# Shaping an antibody interface against a RelE/ParE family toxin

The target was a RelE/ParE family toxin from a type II toxin-antitoxin system of Hyphomicrobiales. Its site was a mostly helical surface, and the binder was an antibody Fv.

Target sequence: MKEVVFLGSTLADLRNFPEDVKQEVGFSIYTAQGGGRAINVTPLISYRGASVLEVISNDDGDTFRAVYTTRFGDTIYVLHAFKKKSVRGRATPKKETDLIESRLKLAEQHYLSETKRKTVAQNVRQQT

Starting design: VH: EVQLVESGGGLVQPGGSLRLSCAASGFTIIDYHMHWVRQAPGKGLEWVASINAYLGVTYYADSVKGRFTISADTSKNTAYLQMNSLRAEDTAVYYCARDRVSYFDYWGQGTLVTVSS VL: DIQMTQSPSSLSASVGDRVTITCRASQRVSDDDSLAWYQQKPGKAPKLLIYSASTLASGVPSRFSGSRSGTDFTLTISSLQPEDFATYYCQQLYSGLRFTFGQGTKVEIK

The predicted pose of the binder on its target:
């Protein structure tokens, strides 16, 4: 089962979504923790990889999106969560995609740092 | 070693309240989904509630919705079930269980709740 | 709502018998691999046997197997042993982190 890490404000942003949206996003992440993918999860085209995924959930005419990656071993990184108003339905604004890209770099840095920390901690326990 | 220890069961009158606790050790509950499953005497297993502790998202069986509240305190590594407006049909052994995505790999020993006059 | 119907409710068998227990979902769900089987002995918590319909849990003997055909799921014990007399439950996940159990099958010694 994969771990989940929420980058930046994503956890707080998700907690503010409507309850039915939170339930759908939560189930999508839960499925990803098991190595699967929920039906409402699609790859982001702009990243060309299936490892950057988007959950799209609708509530009362508004669209909510959560973006996460499975690119880094046993860890899921939640990169962004945002509301897209119905009048903006055609494309993800550049602001949102720029934040996703920035947080993908943070996810890599976090993954490499956590891998080193866990290795050091394991070696200390073995020596004591 | 993974352990789940339920507590807080007992005898309560109809309409009363109880709070069950599930103390976890050997893992951190924020990393897992936690569940309550009950079993009435001589009966089968019934799923009661689920929590995703990191989003605060909860799910309930129809039989308990509006009366029961599942919660988690990650600082105490403990899940809870607040049971209000208890009925005779809520009499059961209550298990907490760790979810390993679609299946429960560890269960507690259970705590007995008896709802009787 | 998904309902799980187990059959039979109980059975009597001898050591060495092949035992088959069936669990049927009332409707098909989006992920048909989310079924698990549990063994429960009197006074004990359930123990996981099989997950994802057919994957044996760690430490479970190879005489246990699971399979699926449509909405029908089967637990098979190829050669019943004395320690296998217990009650068996199926369990399925459906969307929204909700779960349902079959009513149980008690396997008794003949």
């Amino acid at each position: 089962m994969k771990e989940v890490v929420f980058l930046g404000s994503t956890l707080a942003d998700l907690r503010n979504f409507p309850e039915d949206v939170k339930q759908e996003v939560g189930f999508s992440i839960y499925t990803a923790q098991g190595g699967g993918r929920a039906i409402n999860v699609t790859p982001l085209i702009s990243y060309r990889g299936a490892s950057v995924l988007e959950v799209i959930s609708n509530d009362d005419g508004d669209t909510f999106r959560a973006v996460y990656t499975t690119r880094f071993g046993d860890t899921i990184y939640v990169l962004h969560a945002f509301k897209k108003k119905s009048v903006r339905g055609r494309a993800t604004p550049k602001k949102e995609t720029d934040l996703i890209e920035s947080r993908l770099k943070l996810a890599e840095q976090h993954y490499l740092s956590e891998t080193k920390r866990k290795t050091v901690a394991q070696n200390v326990r073995q020596q004591t | 070693e993974v352990q789940l220890v339920e507590s807080g069961g007992g005898l309560v009158q109809p309409g009363g309240s109880l709070r069950l606790s599930c103390a976890a050790s050997g893992f951190t509950i924020i990393d897992y989904h936690m569940h309550w499953v009950r079993q009435a005497p001589g009966k089968g297993l019934e799923w009661v509630a689920s929590i995703n502790a990191y989003l605060g998202v909860t799910y309930y069986a129809d039989s308990v919705k509006g009366r029961f509240t599942i919660s988690a305190d990650t600082s105490k590594n403990t899940a809870y079930l607040q049971m209000n407006s208890l009925r005779a049909e809520d009499t059961a052994v209550y298990y907490c269980a760790r979810d390993r995505v679609s299946y429960f790999d560890y269960w507690g020993q259970g705590t007995l709740v008896t709802v009787s006059s | 709502d998904i309902q799980m119907t187990q059959s039979p409710s109980s059975l009597s068998a001898s050591v060495g018998d092949r035992v088959t227990i069936t669990c049927r979902a009332s409707q098909r769900v989006s992920d048909d691999d989310s079924l698990a089987w549990y063994q429960q002995k009197p006074g004990k918590a359930p123990k996981l046997l099989i997950y994802s319909a057919s994957t044996l849990a760690s430490g479970v003997p190879s005489r246990f197997s699971g399979s699926r055909s449509g909405t029908d799921f089967t637990l098979t014990i190829s050669s019943l042993q004395p320690e296998d007399f217990a009650t068996y439950y199926c369990q399925q996940l459906y969307s929204g982190l909700r779960f349902t159990f079959g009513q149980g099958t008690k396997v008794e010694i003949k």

The prefixes H: and L: mark the binder's heavy and light chains, and unprefixed residues belong to the target. Numbering is sequential along each chain. Every structure and outcome here came from computation, not from measurement.

At the start, CDR-H2 lay against F6, L14, R15, K22 and Q23. CDR-H1, CDR-H3 and CDR-L3 converged on Y30, with further contacts to M1, F27, Q33 and G34. Each trial mutated the best design so far, called the reference, and was compared with it.

## The heavy-chain loops around Y30 and F6

Trial 1 made H:H33Q+H:Y54F. The histidine had packed against Y30, while the tyrosine had rested on F6 and made a backbone hydrogen bond to R15. The variant showed greatly reduced predicted binding and could not be placed reliably on the target. Losing a ring beside Y30 may have mattered, but the two mutations were not separated.

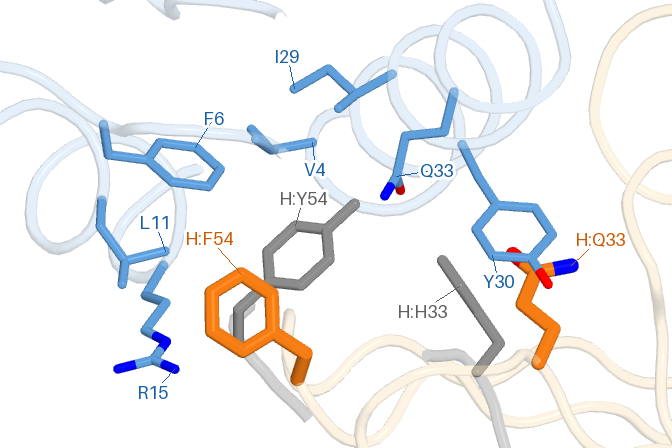
H:H33Q+H:Y54F near F6, R15 and Y30, with old side chains gray, new ones orange and target residues blue. Each close-up shows one of several predicted models, with close polar atoms joined by dashes; a bond that most other predictions lack is treated as absent in the text.

Trial 2 tested H:S102D, at a serine with a backbone hydrogen bond to Y30. Under this mutation, modelled binding was far worse, and no dependable pose emerged. Aspartate has the same backbone, so the likely problem was fitting a larger, charged side chain beside Y30.

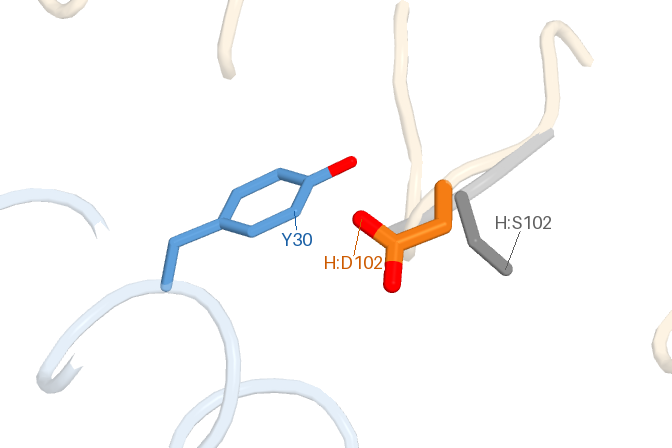
H:S102D beside Y30, overlaid on the reference pose.

Trial 3 introduced H:D99F+H:R100F+H:V101Y into CDR-H3. H:D99 had touched and hydrogen-bonded to Y30, H:R100 had contacted M1, and H:V101 had nestled among M1, Y30, Q33 and G34. Binding after these mutations was predicted to fall sharply, and the new contacts were uncertain. Three aromatic rings may have crowded the site, and phenylalanine could not replace the aspartate's hydrogen bond.

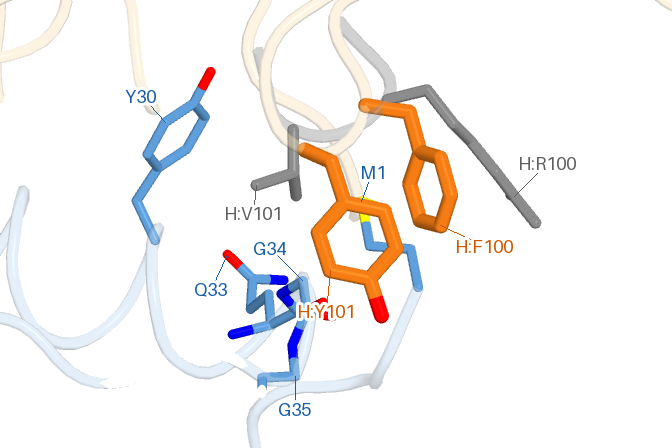
H:R100F and H:V101Y near M1, Y30, Q33 and G34, overlaid on the reference pose.

Trial 4, H:D99N+H:V101K, changed the same aspartate bonded to Y30 and the valine packed beside it. When the pair was introduced into the reference, computed binding was greatly weakened, with no reliable arrangement of the complex. Burying lysine's charge could have been costly, as could neutralizing the aspartate.

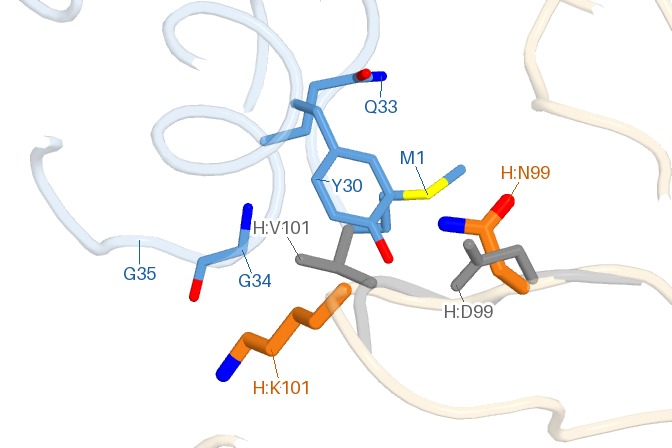
H:D99N+H:V101K near M1, Y30, Q33 and G34, overlaid on the reference pose.

Trial 5 combined H:H33N+H:Y54H+H:Y59H. The first two positions had contacted Y30, F6 and R15, while H:Y59 had lain against Q23 and hydrogen-bonded to its backbone. The variant's predicted grip loosened greatly, and its placement was unresolved. With several contact points altered together, no single mutation could be blamed.

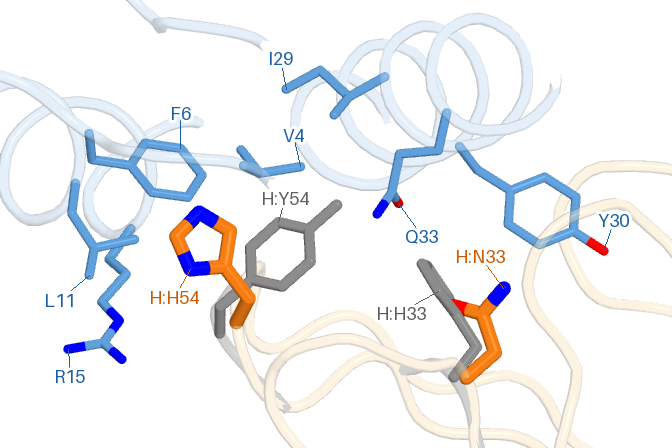
H:H33N and H:Y54H near F6, R15 and Y30, overlaid on the reference pose.

Trial 6 isolated H:Y54H, replacing the tyrosine against F6. This variant showed much reduced predicted binding and gave no trustworthy pose. One change here was thus enough to disrupt the modelled interface, although the contacts did not reveal why. The starting design remained the reference.

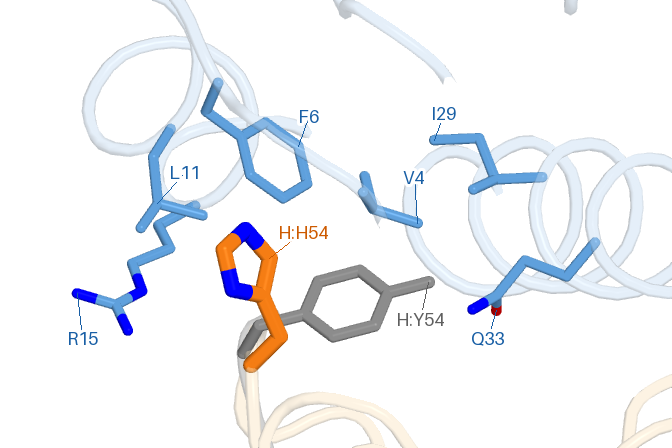
H:Y54H near F6, L11 and R15, overlaid on the reference pose.

## CDR-L3 beside F27

Trial 7 made L:G96A, at a glycine that only grazed F27. Under this mutation, expected binding was essentially unaffected, and the reference stayed. Alanine also just brushed F27, suggesting that a methyl group was too short to add useful packing.

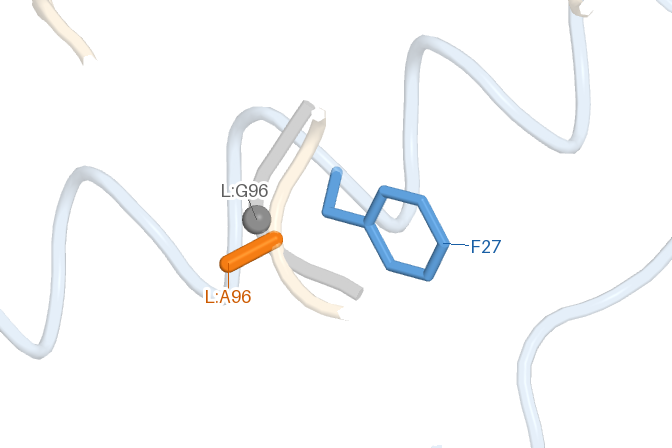
L:G96A beside F27.

Trial 8 tested L:S95P, at a serine likewise in marginal contact with F27. Binding after the mutation was predicted to be about the same, so the reference was retained. Proline made similarly little contact, and the loop apparently tolerated its stiffer backbone.

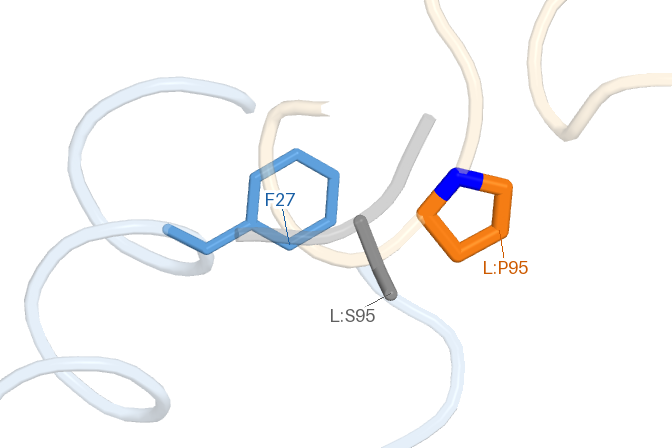
L:S95P beside F27.

Trial 9 returned to the glycine skimming F27 with L:G96Y. When it was introduced, modelled binding improved, and the variant became the reference. The tyrosine packed against G26, F27 and Y30 and hydrogen-bonded to the G26 backbone. Its reach across the helix probably outweighed the loss of the hydrogen bonds from H:T58 and H:Y59 to Q23.

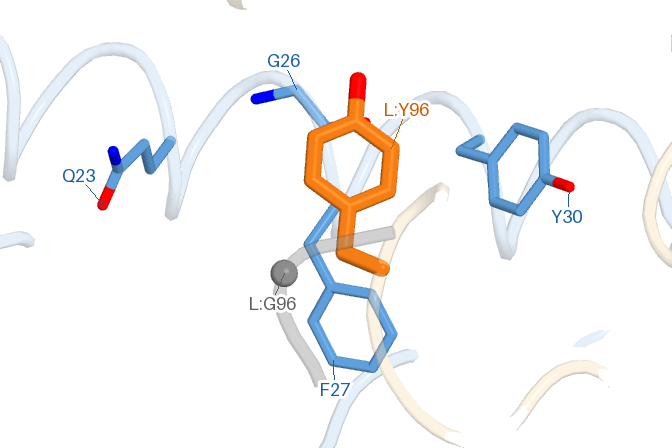
L:G96Y with Q23, G26, F27 and Y30.

## The F6 and L11 patch and the loops around Y30

Trial 10 made H:Y54G+H:V101S. In the new reference, H:Y54 touched L11 as well as F6 and kept its backbone bond to R15, while H:V101 still met M1, Y30, Q33 and G34. The variant's computed grip loosened markedly, leaving no credible pose. Both mutations removed nonpolar surface, which probably cost packing.

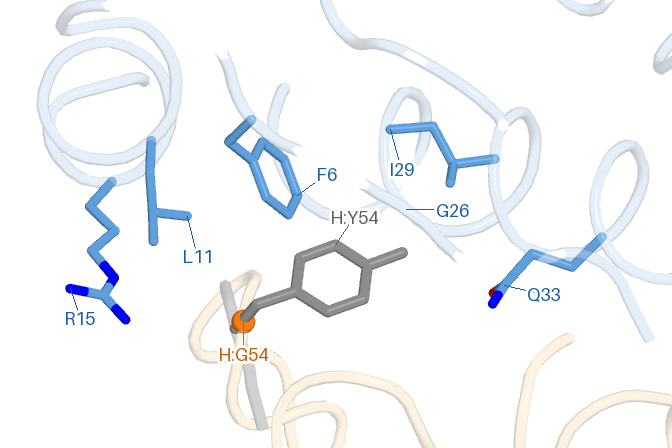
H:Y54G near F6, L11 and R15, overlaid on the reference pose.

Trial 11, H:Y54W+L:F99Q, replaced the tyrosine on F6 and L11 and a phenylalanine that scarcely reached Y30. The variant showed far weaker predicted binding, and its contacts could not be assigned. Tryptophan may have been too bulky, or the phenylalanine may have supported the binder's own loops.

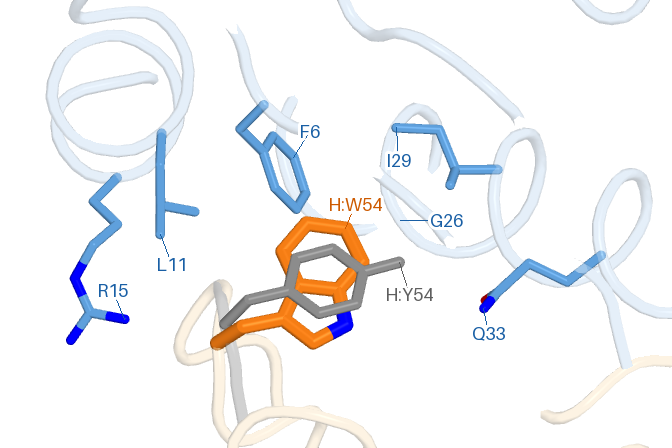
H:Y54W near F6, L11 and R15.

Trial 12 combined H:Y54E+L:S95P+L:L97M. The tyrosine had contacted F6, L11 and R15, the serine had no consistent partner, and the leucine had leaned on Y30. Under these mutations, predicted binding was better, and all three entered the reference.

H:E54 kept the packing on F6 and L11 and the backbone bond to R15. L:P95 reached I39, and L:M97 spanned F27 and Y30. Elsewhere, H:L55 gained contact with F6 and the hydrogen bonds to Q23 returned, although L:Y96 stopped packing against G26 and Y30. Glutamate's charge may have suited nearby R15, and flexible methionine may have fitted the two rings, but the gain could be credited only to the combination.

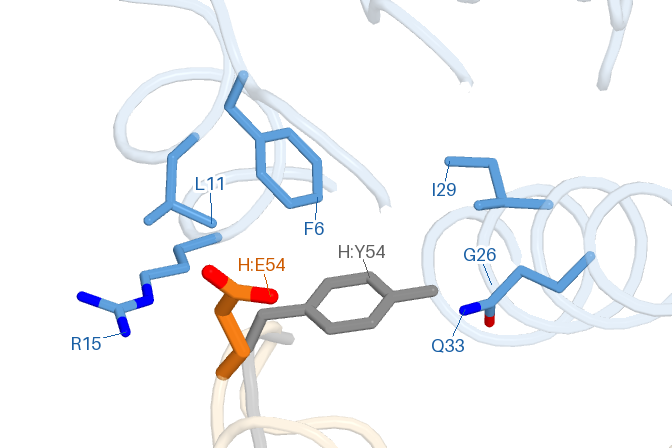
H:Y54E near F6, L11 and R15.

## The G26 to G34 stretch and its surroundings

Trial 13 made H:H33Y+L:D31R. The histidine had rested against Y30, whereas the CDR-L1 aspartate had no stable target contact. Binding after these mutations was predicted to improve, and the pair was carried forward.

H:Y33 retained the Y30 packing and added a hydrogen bond to the G26 backbone. L:R31 touched G34 and bonded to its backbone, and H:T58 gained a hydrogen bond to E19. The longer side chains plausibly helped by reaching backbone groups that their predecessors had missed.

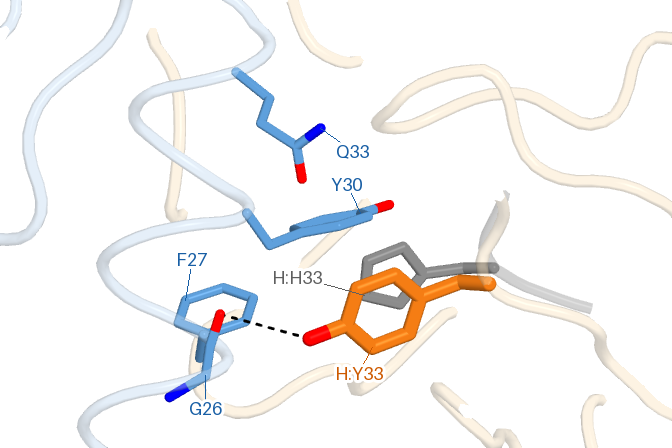
H:H33Y with G26, F27, Y30 and Q33.

Trial 14 tested H:L55I+L:L93W+L:Y94F. H:L55 had packed against F6 and L14, and L:L93 against F27 and Y30, while L:Y94 had only brushed F27. When these mutations were introduced, computed binding was severely weakened, and no convincing pose was found. Tryptophan may have overfilled the space beside the target's rings, or isoleucine's branching may have disturbed CDR-H2.

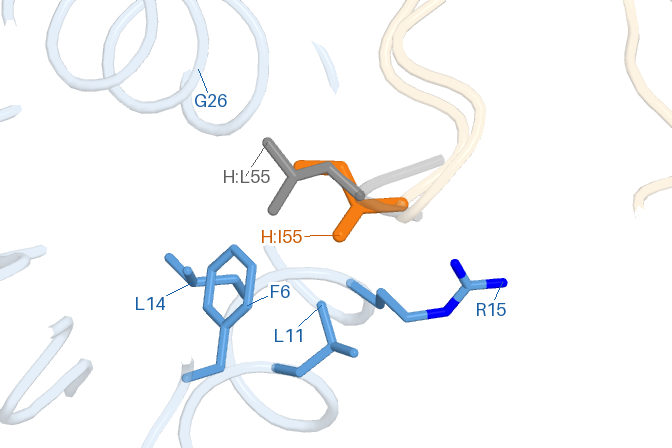
H:L55I near F6, L11 and L14, overlaid on the reference pose.

Trial 15 made L:R31K, at the arginine that touched and hydrogen-bonded to G34. The variant's predicted grip neither tightened nor loosened appreciably, and the reference kept arginine. Lysine made no persistent target contact, suggesting that the G34 interaction contributed little. Because both residues are positive, a role for charge remained possible.

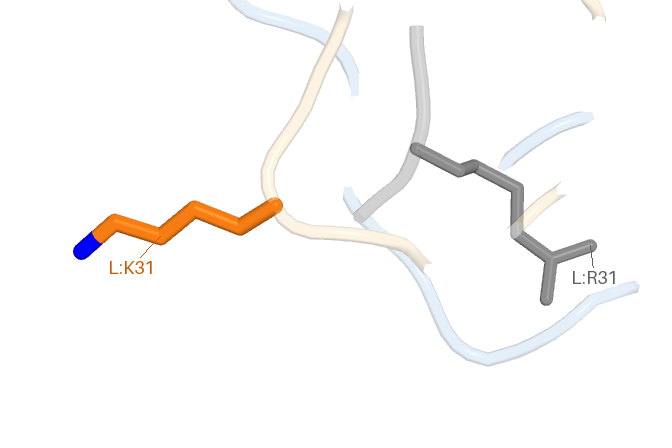
L:R31K, with the old binder overlaid on the new pose and no target residue close enough to draw.

## What this target wanted from a binder

The best design came from trial 13 and carried H:H33Y+H:Y54E+L:D31R+L:S95P+L:G96Y+L:L97M. Its predicted binding was far better than that of the starting design, and its interface was modelled with confidence.

Final design: VH: EVQLVESGGGLVQPGGSLRLSCAASGFTIIDYYMHWVRQAPGKGLEWVASINAELGVTYYADSVKGRFTISADTSKNTAYLQMNSLRAEDTAVYYCARDRVSYFDYWGQGTLVTVSS VL: DIQMTQSPSSLSASVGDRVTITCRASQRVSRDDSLAWYQQKPGKAPKLLIYSASTLASGVPSRFSGSRSGTDFTLTISSLQPEDFATYYCQQLYPYMRFTFGQGTKVEIK

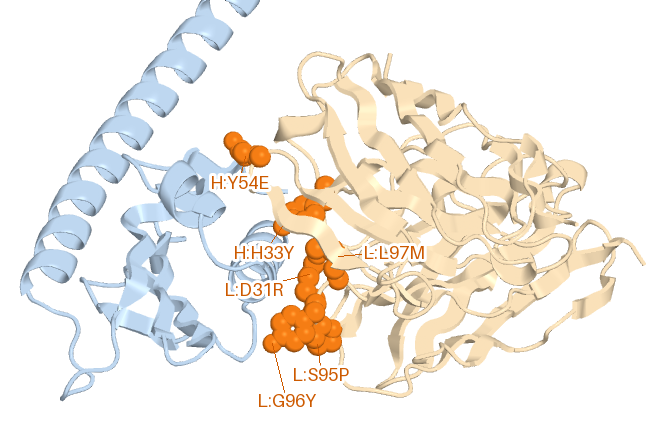
The final complex, with the target pale blue, the binder pale orange and side chains that differ from the start as orange spheres.

The predictions favored enclosing Y30 and F27 with aromatic and nonpolar side chains. H:Y33, H:V101, L:L93 and L:M97 surrounded Y30, while H:D99 and the backbone of H:S102 supplied hydrogen bonds. F27 met L:L93, L:P95, L:M97 and L:Y96, which finally also touched E24. Tyrosine at L:96 was the only gain traced to a single mutation; alanine there made no appreciable difference.

On the CDR-H2 side, the favored design placed H:E54 against F6 and L11 and H:L55 against F6 and L14. H:V57 and H:Y59 packed against Q23, and hydrogen bonds involving the backbone tied the loop to R15, E19, K22 and Q23. Position H:54 was selective without requiring a ring, and L:31 accepted either arginine or lysine.

The predictions argued most directly against histidine at H:54 and aspartate at H:102. They also disfavored combinations that put glutamine or asparagine at H:33, replaced H:D99 or H:V101, or introduced tryptophan at H:54 or L:93, although those mutations were never tested alone.